A binder for this site on a MarR family transcriptional regulator has to cover two kinds of chemistry at once. The surface mixes greasy side chains, which favor burial, with charged and polar ones, which are costly to take out of water unless they find a partner.

The target sequence is: MTVIEYIQENPDCSREDISLALGRSGVSISNELSRLLWNGLIVRTGEKNKMILYRVNNLPFGYNNPLSVMFNQLLKQVRKSDGD

The starting design, a 71-residue minibinder with two helices, is: SMPRLSKRELIRGLRFVYRMYRRESRAKMRFTRASGRESEEEKEAILKQHDKNIEAFRKLIEEVIEEVRAQ

Structure prediction before any mutation:
Amino acid sequence: MTVIEYIQENPDCSREDISLALGRSGVSISNELSRLLWNGLIVRTGEKNKMILYRVNNLPFGYNNPLSVMFNQLLKQVRKSDGD
Amino acid sequence: SMPRLSKRELIRGLRFVYRMYRRESRAKMRFTRASGRESEEEKEAILKQHDKNIEAFRKLIEEVIEEVRAQ
Repeated sequence: MTVIEYIQENPDCSREDISLALGRSGVSISNELSRLLWNGLIVRTGEKNKMILYRVNNLPFGYNNPLSVMFNQLLKQVRKSDGD
Repeated sequence: SMPRLSKRELIRGLRFVYRMYRRESRAKMRFTRASGRESEEEKEAILKQHDKNIEAFRKLIEEVIEEVRAQ
């Protein structure tokens, strides 16, 4: 199981969760998380008990800006009409 | 709820979506060229996520074009 696969299956997980699950050092996990963050594949979703939480960026645009928000919501509206 | 976008807004936004599509494609190429210490399994999972994002942007481009044509 890979780091990004673990995050996909466990939204809002911490570095410690990943380290324990994969049996990899905290430094190794931190380095990969930094790369995934820089590439925009994951985002920080919050903090719990001093631990940063991560999630895969599953929004269609994958980025936090006004046009991305508008177009994510357009996609949601299209999905709603399909369900009817 | 978000108001529907006008034809003018959709056309303007199409440029933005295309730029995001290109940015994701470029990030995939950067990752492919920059050898990291990731295992082959990890590389494949990362590329798969990039491809999922690229396909989502492509599909949205197609849907926006169809909406523009319908208006």

All structures and binding effects here come from computation, and none from measurement. Each round makes substitutions in the template, the best design so far. Residues belong to the binder unless marked as the target's.

## Round 1: F16L

F16 sits in the first helix. Its contacts are unknown, since the starting design has no reliable placement on the target. Introducing F16L is predicted to raise binding.

The binder now settles into a defined position, with L16 against target F61. Leucine keeps the position hydrophobic with less bulk, which may let the helix seat more easily. F16L enters the template.

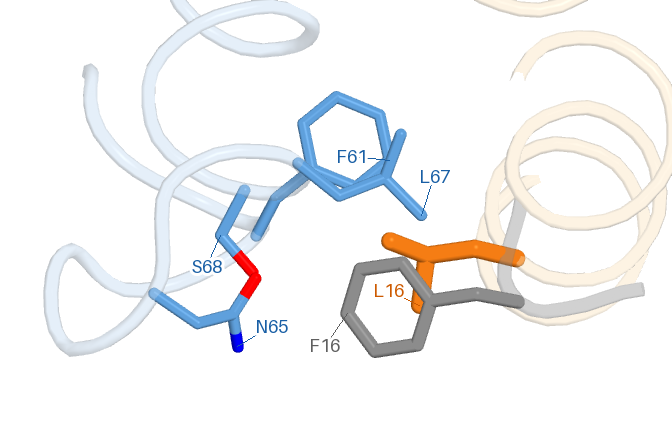
F16L near target F61, N65, L67 and S68, with the old side chain in gray, the new one in orange and target residues in blue. In every panel, a dashed line is a polar contact in that particular model; the text goes by what most predictions agree on, which may be fewer bonds.

## Round 2: M2F and K52E

M2, in the N-terminal loop, lies against target M70, Q73 and L74, while K52 in the second helix grazes target Q8. The computed binding call for M2F with K52E is a large loss.

No dependable complex emerges. A rigid ring may fit poorly where flexible methionine lay, or the charge reversal may be responsible. The template stays as it is.

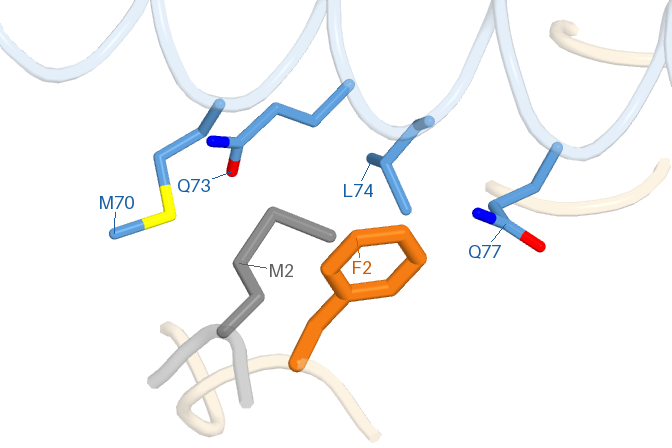
M2F overlaid on the template's pose, with target M70, Q73, L74 and Q77.

## Round 3: L5Q and S35E

L5, also in the N-terminal loop, rests on target M70 and F71. S35, in the loop between the helices, has no lasting target contact. Introduce L5Q and S35E and what you get is a steep decline in predicted binding.

The binder's placement becomes uncertain. Putting a polar amide against two greasy side chains is a plausible cause, although S35E may contribute. Neither is kept.

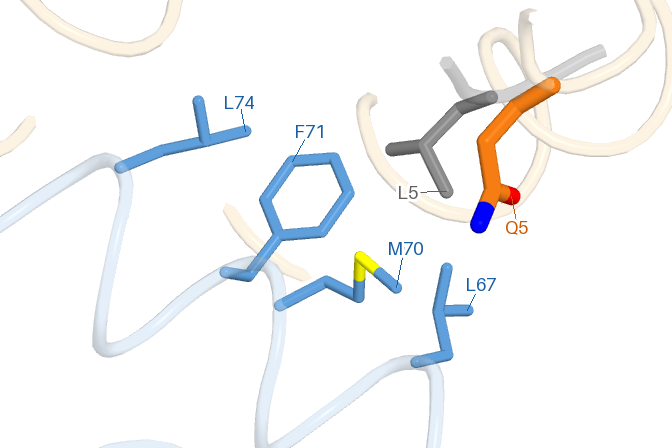
L5Q superimposed on the template's pose, beside target L67, M70, F71 and L74.

## Round 4: A45Q

A45, in the second helix, sits against target T2 and E5. If A45Q is introduced, binding is expected to weaken sharply.

The variant finds no settled position and is dropped. Alanine in contact often marks a close approach between backbones, so glutamine may simply lack room.

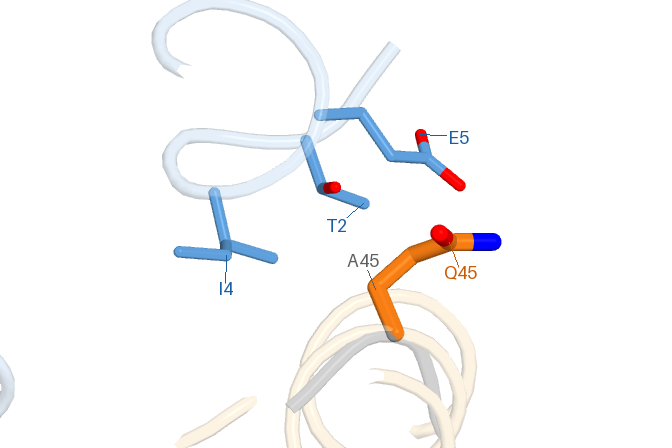
A45Q laid onto the template's pose, near target T2, I4 and E5.

## Round 5: L60M

L60, further along the second helix, nestles among target F61, L74, L75 and V78. Introducing L60M is predicted to lower binding.

The complex can no longer be placed reliably. Methionine is also hydrophobic, but its unbranched, mobile chain probably fills this space less well. Leucine stays.

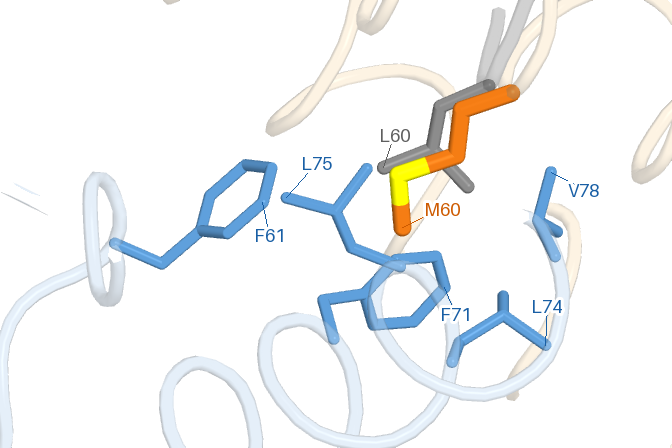
L60M among target F61, F71, L74, L75 and V78.

## Round 6: E63L

E63, in the second helix, only brushes target V78. The modelled binding call for E63L is a gain.

L63 itself makes no persistent contact, though at the other end of the chain P3 now meets target L74. The benefit may be indirect, and the contacts do little to explain it. E63L is carried forward.

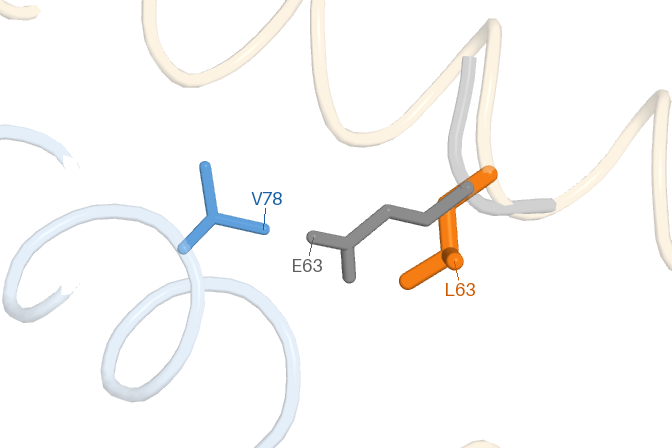
E63L beside target V78.

## Round 7: F57V

F57, in the second helix, lays its ring against target P60, F61 and L75. Introduce F57V and the prediction is a large decline in binding.

The binder loses its defined placement. Valine is probably too short to span this hydrophobic patch, and its β-branched shape also suits a helix less well. F57 remains.

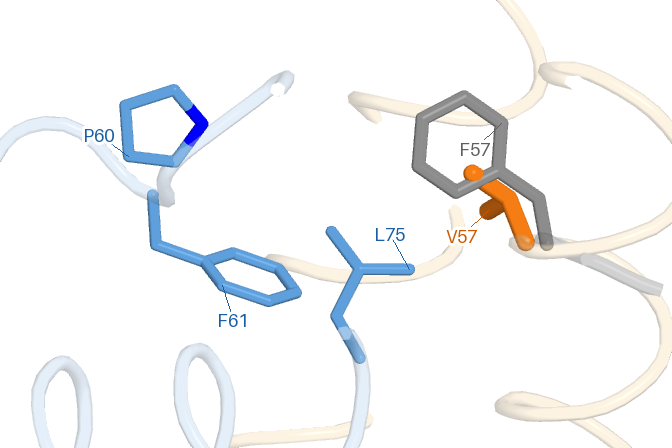
F57V with target P60, F61 and L75.

## Round 8: E38I and K59L

E38, in the connecting loop, forms a salt bridge with target R35 but lies near the like charge of target E32. K59, in the second helix, touches target V78 and pairs with target D82. If E38I and K59L are introduced, predicted binding stays about the same.

Both salt bridges go, but I38 still touches target R35, L59 keeps both neighbors, and E42 gains contact with target E32. Exposed ion pairs are often worth little because water competes for them. The template is unchanged.

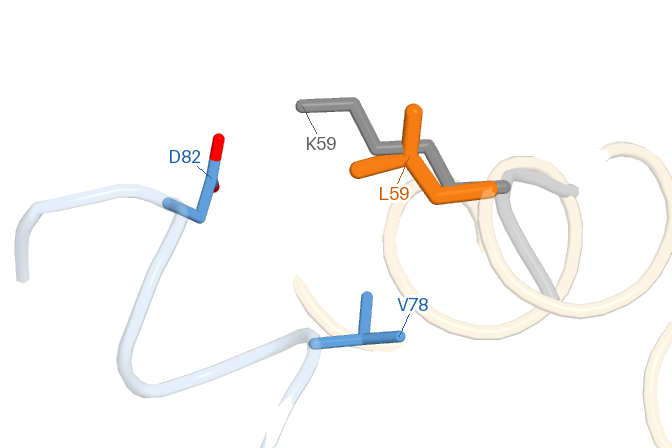
K59L next to target V78 and D82.

## Round 9: L5W

L5 still rests on target M70 and F71. Introducing L5W is predicted to lower binding substantially.

W5 touches target P66 and M70 but misses target F71, and L60 loses target V78. The bulky ring may push the binder out of register. Together with round 3, this suggests that a medium-sized hydrophobic residue suits the position. L5 is retained.

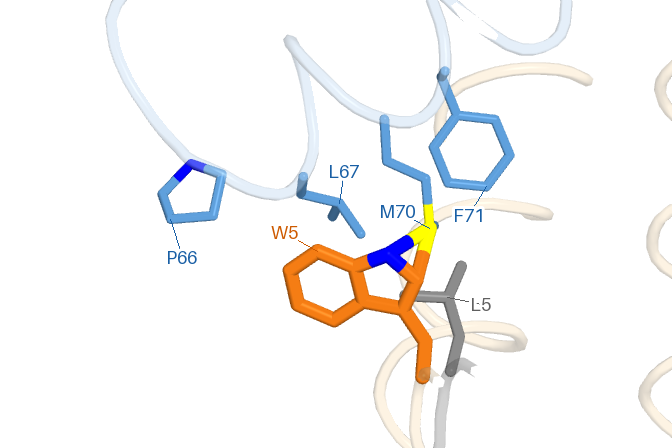
L5W near target P66, L67, M70 and F71.

## Round 10: E38M

E38 pairs with target R35 while sitting close to the acidic target E32. The computed binding call for E38M is essentially no change.

M38 lies along target R35, and Q49 loses contact with target I4. As with isoleucine, giving up an attraction may be offset by relieving a repulsion. The template keeps E38.

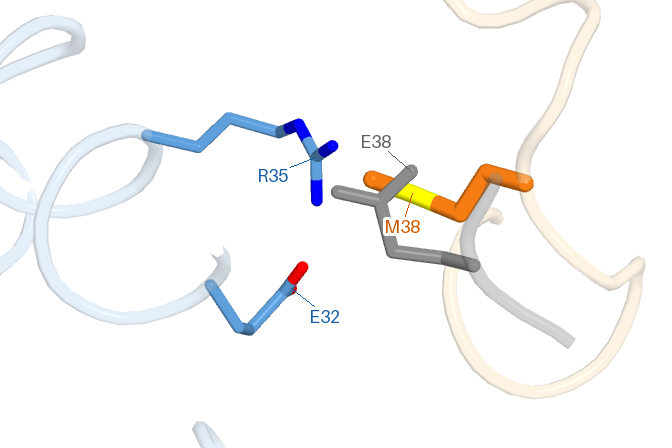
E38M with target E32 and R35.

## Round 11: F31R and A56N

F31, in the first helix, leans on target R35. A56, in the second, lightly touches target L75, V78 and R79. Introduce F31R and A56N and what you get is an improvement in predicted binding.

The binder shifts. R31 lies against target W38, while N56 has no regular partner. The N-terminal loop gives up contacts from P3 and L5 to target M70 and from P3 to target L74. Instead, the backbones of P3 and L5 hydrogen-bond to target Q77, and M2 meets target Q73.

Arginine against tryptophan can make a favorable cation–π interaction, but this round cannot divide the credit between the substitutions. Both enter the template.

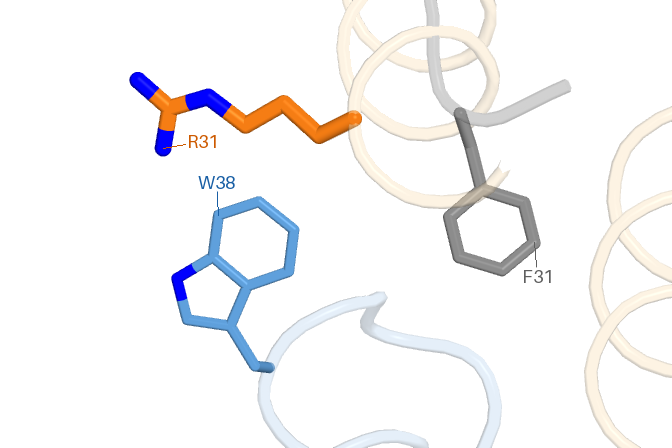
F31R near target W38, with the previous binder laid onto the new pose.

## Round 12: Y18F, R37E and Q71N

Y18, in the first helix, makes no consistent target contact. R37, in the connecting loop, grazes target R35, and the terminal Q71 hydrogen-bonds to the backbone of target V78. If Y18F, R37E and Q71N are introduced, binding is expected to stay roughly level.

E37 gains a salt bridge with target R35, the shorter N71 loses the hydrogen bond, and F18 remains unengaged. The gain and loss may cancel, or each may be minor. None is adopted.

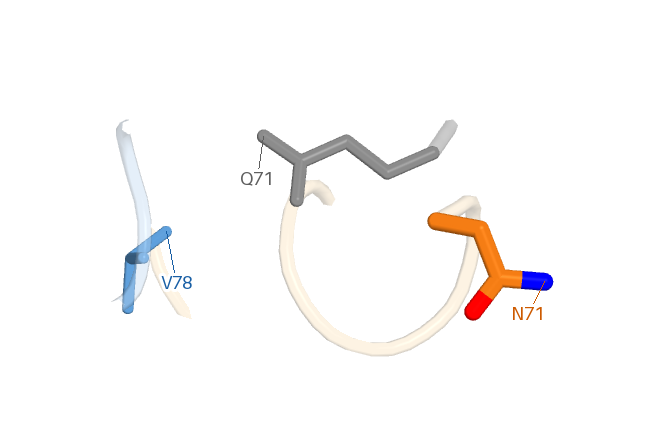
Q71N beside target V78.

## Round 13: D51E

D51, in the second helix, has no stable contact with the target. Introducing D51E is predicted to leave binding intact.

E51 finds no partner either. Lengthening an acid outside the interface presumably changes little, and the template keeps D51.

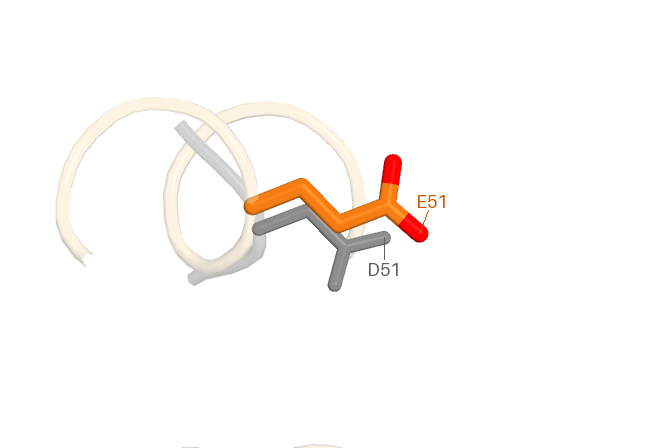
D51E, with no target residue close enough to be drawn.

## Round 14: R23A, R37E and L63E

R23 in the first helix and L63 in the second have no lasting target contacts, and R37 just reaches target R35. The modelled binding call for R23A, R37E and L63E is a gain.

E37 again bridges to target R35, while A23 and the restored E63 stay clear of the target. E42 adds contact with target V3, and E67 loses its packing against target V78 and R79.

Replacing a like charge with an opposite one makes chemical sense, but R37E brought no net gain with its partners in round 12, so it cannot take the credit alone. All three are carried forward, which undoes E63L.

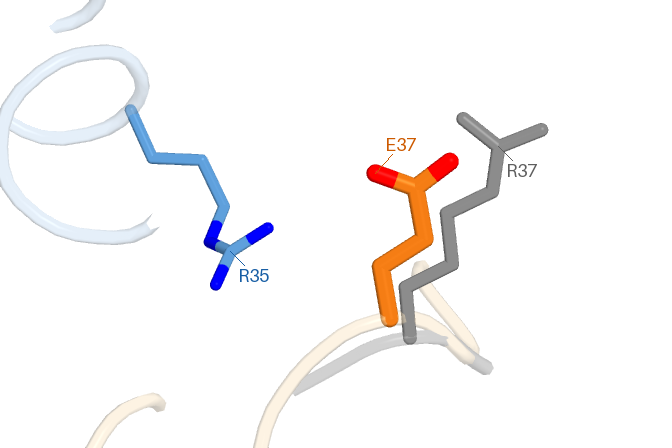
R37E next to target R35.

## Round 15: R31F

R31 lies against target W38. Introduce R31F, restoring the original residue, and the result is a steep decline in predicted binding.

No reliable complex forms. Because this substitution is made alone, it shows that the current template depends on arginine here, plausibly for its long reach and its positive charge beside the tryptophan ring. R31 stays.

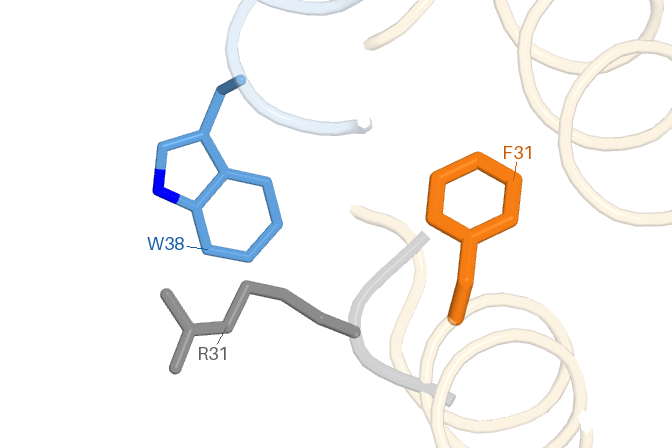
R31F overlaid on the template's pose, beside target W38.

## Round 16: R31Y, E42N and H50G

R31 contacts target W38. E42, in the second helix, touches target T2, V3 and E32, hydrogen-bonds to the backbone of target V3 and forms a salt bridge with target R24. H50, in the same helix, touches target L41 and hydrogen-bonds to target N39. If R31Y, E42N and H50G are introduced, binding is expected to weaken greatly.

Y31 still meets target W38, but N42 has only a hydrogen bond to target E32, and G50 scarcely reaches target L41. K28 gains a hydrogen bond to the backbone of target W38, while E37 loses its salt bridge. Stripping polar anchors and putting flexible glycine in a helix could both hurt, so no single cause can be named. The set is discarded.

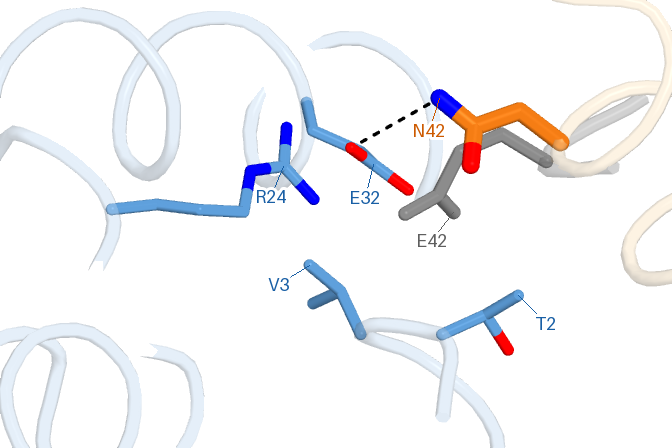
E42N among target T2, V3, R24 and E32.

## Round 17: A45L

A45 now touches target T2. Introducing A45L is predicted to lower binding sharply.

L45 keeps that contact, but E37 and E38 both lose their salt bridges to target R35, and E42 forms one instead. Polar glutamine and greasy leucine both fare badly here, which points to size as the problem. Alanine is kept.

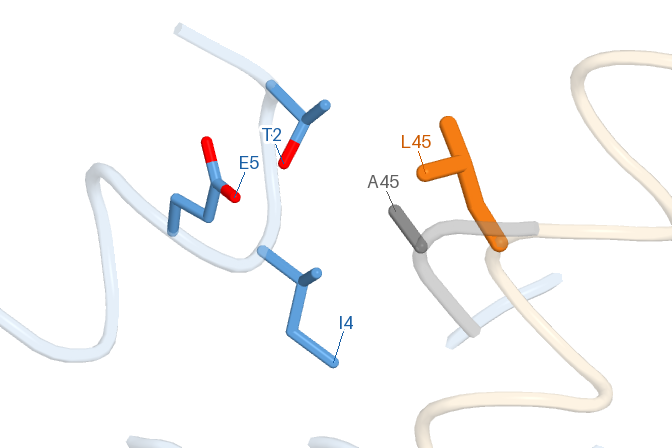
A45L near target T2, I4 and E5.

## Round 18: R4I, M20K and R31F

R4, in the N-terminal loop, brushes target Q77. In the first helix, M20 rests on target L67 and R31 on target W38. The computed binding call for R4I, M20K and R31F is a large loss.

The binder moves. I4 has no steady partner, K20 touches target F61 and hydrogen-bonds to the backbone of target P60, and F31 only skims target R35 and N39. L5 returns to target M70 and F71, and S1 replaces P3 and L5 in bonding to target Q77. R31F was very damaging alone and could account for the result, leaving the other two effects unknown. None is kept.

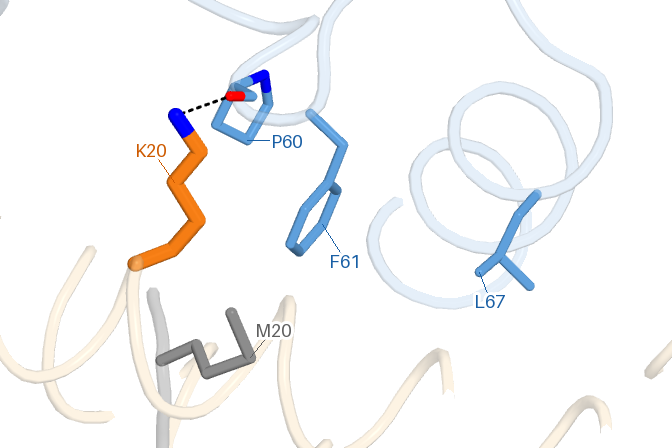
M20K with target P60, F61 and L67.

## What this target wants

The best design is the template from round 14, predicted to bind far better than the start. It carries F16L, R23A, F31R, R37E and A56N.

Its sequence is: SMPRLSKRELIRGLRLVYRMYRAESRAKMRRTRASGEESEEEKEAILKQHDKNIENFRKLIEEVIEEVRAQ

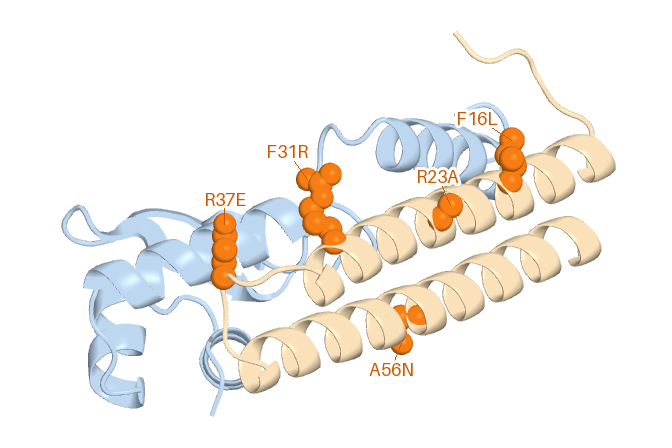
The whole final complex, with the target in pale blue, the binder in pale orange and side chains that differ from the start as orange spheres.

The predictions favor broad hydrophobic coverage of the target's C-terminal helix, around its L67, M70, F71, L74, L75 and V78. Binder L10, L14, V17, M20, F57, L60, I61, V64 and V68 provide it, though most were never varied. Shape matters where it was tested: the models prefer leucine to phenylalanine at 16, phenylalanine to valine at 57, and leucine to methionine at 60 or tryptophan at 5. In the final complex, the backbones of P3 and L5 hold target Q77.

On the more polar part of the site, the predictions favor arginine at 31 against target W38 and a small residue at 45 against target T2. E42, paired with target R24, and H50, bonded to target N39, look worth preserving, as does E37 facing target R35, although none was tested alone. Position 38 tolerates an acidic or aliphatic side chain, and position 51 takes either acid.

The changes to avoid, by these predictions, are bulk at 45, an aromatic ring in place of R31, and shrinking or reshaping the hydrophobic residues at 57 and 60.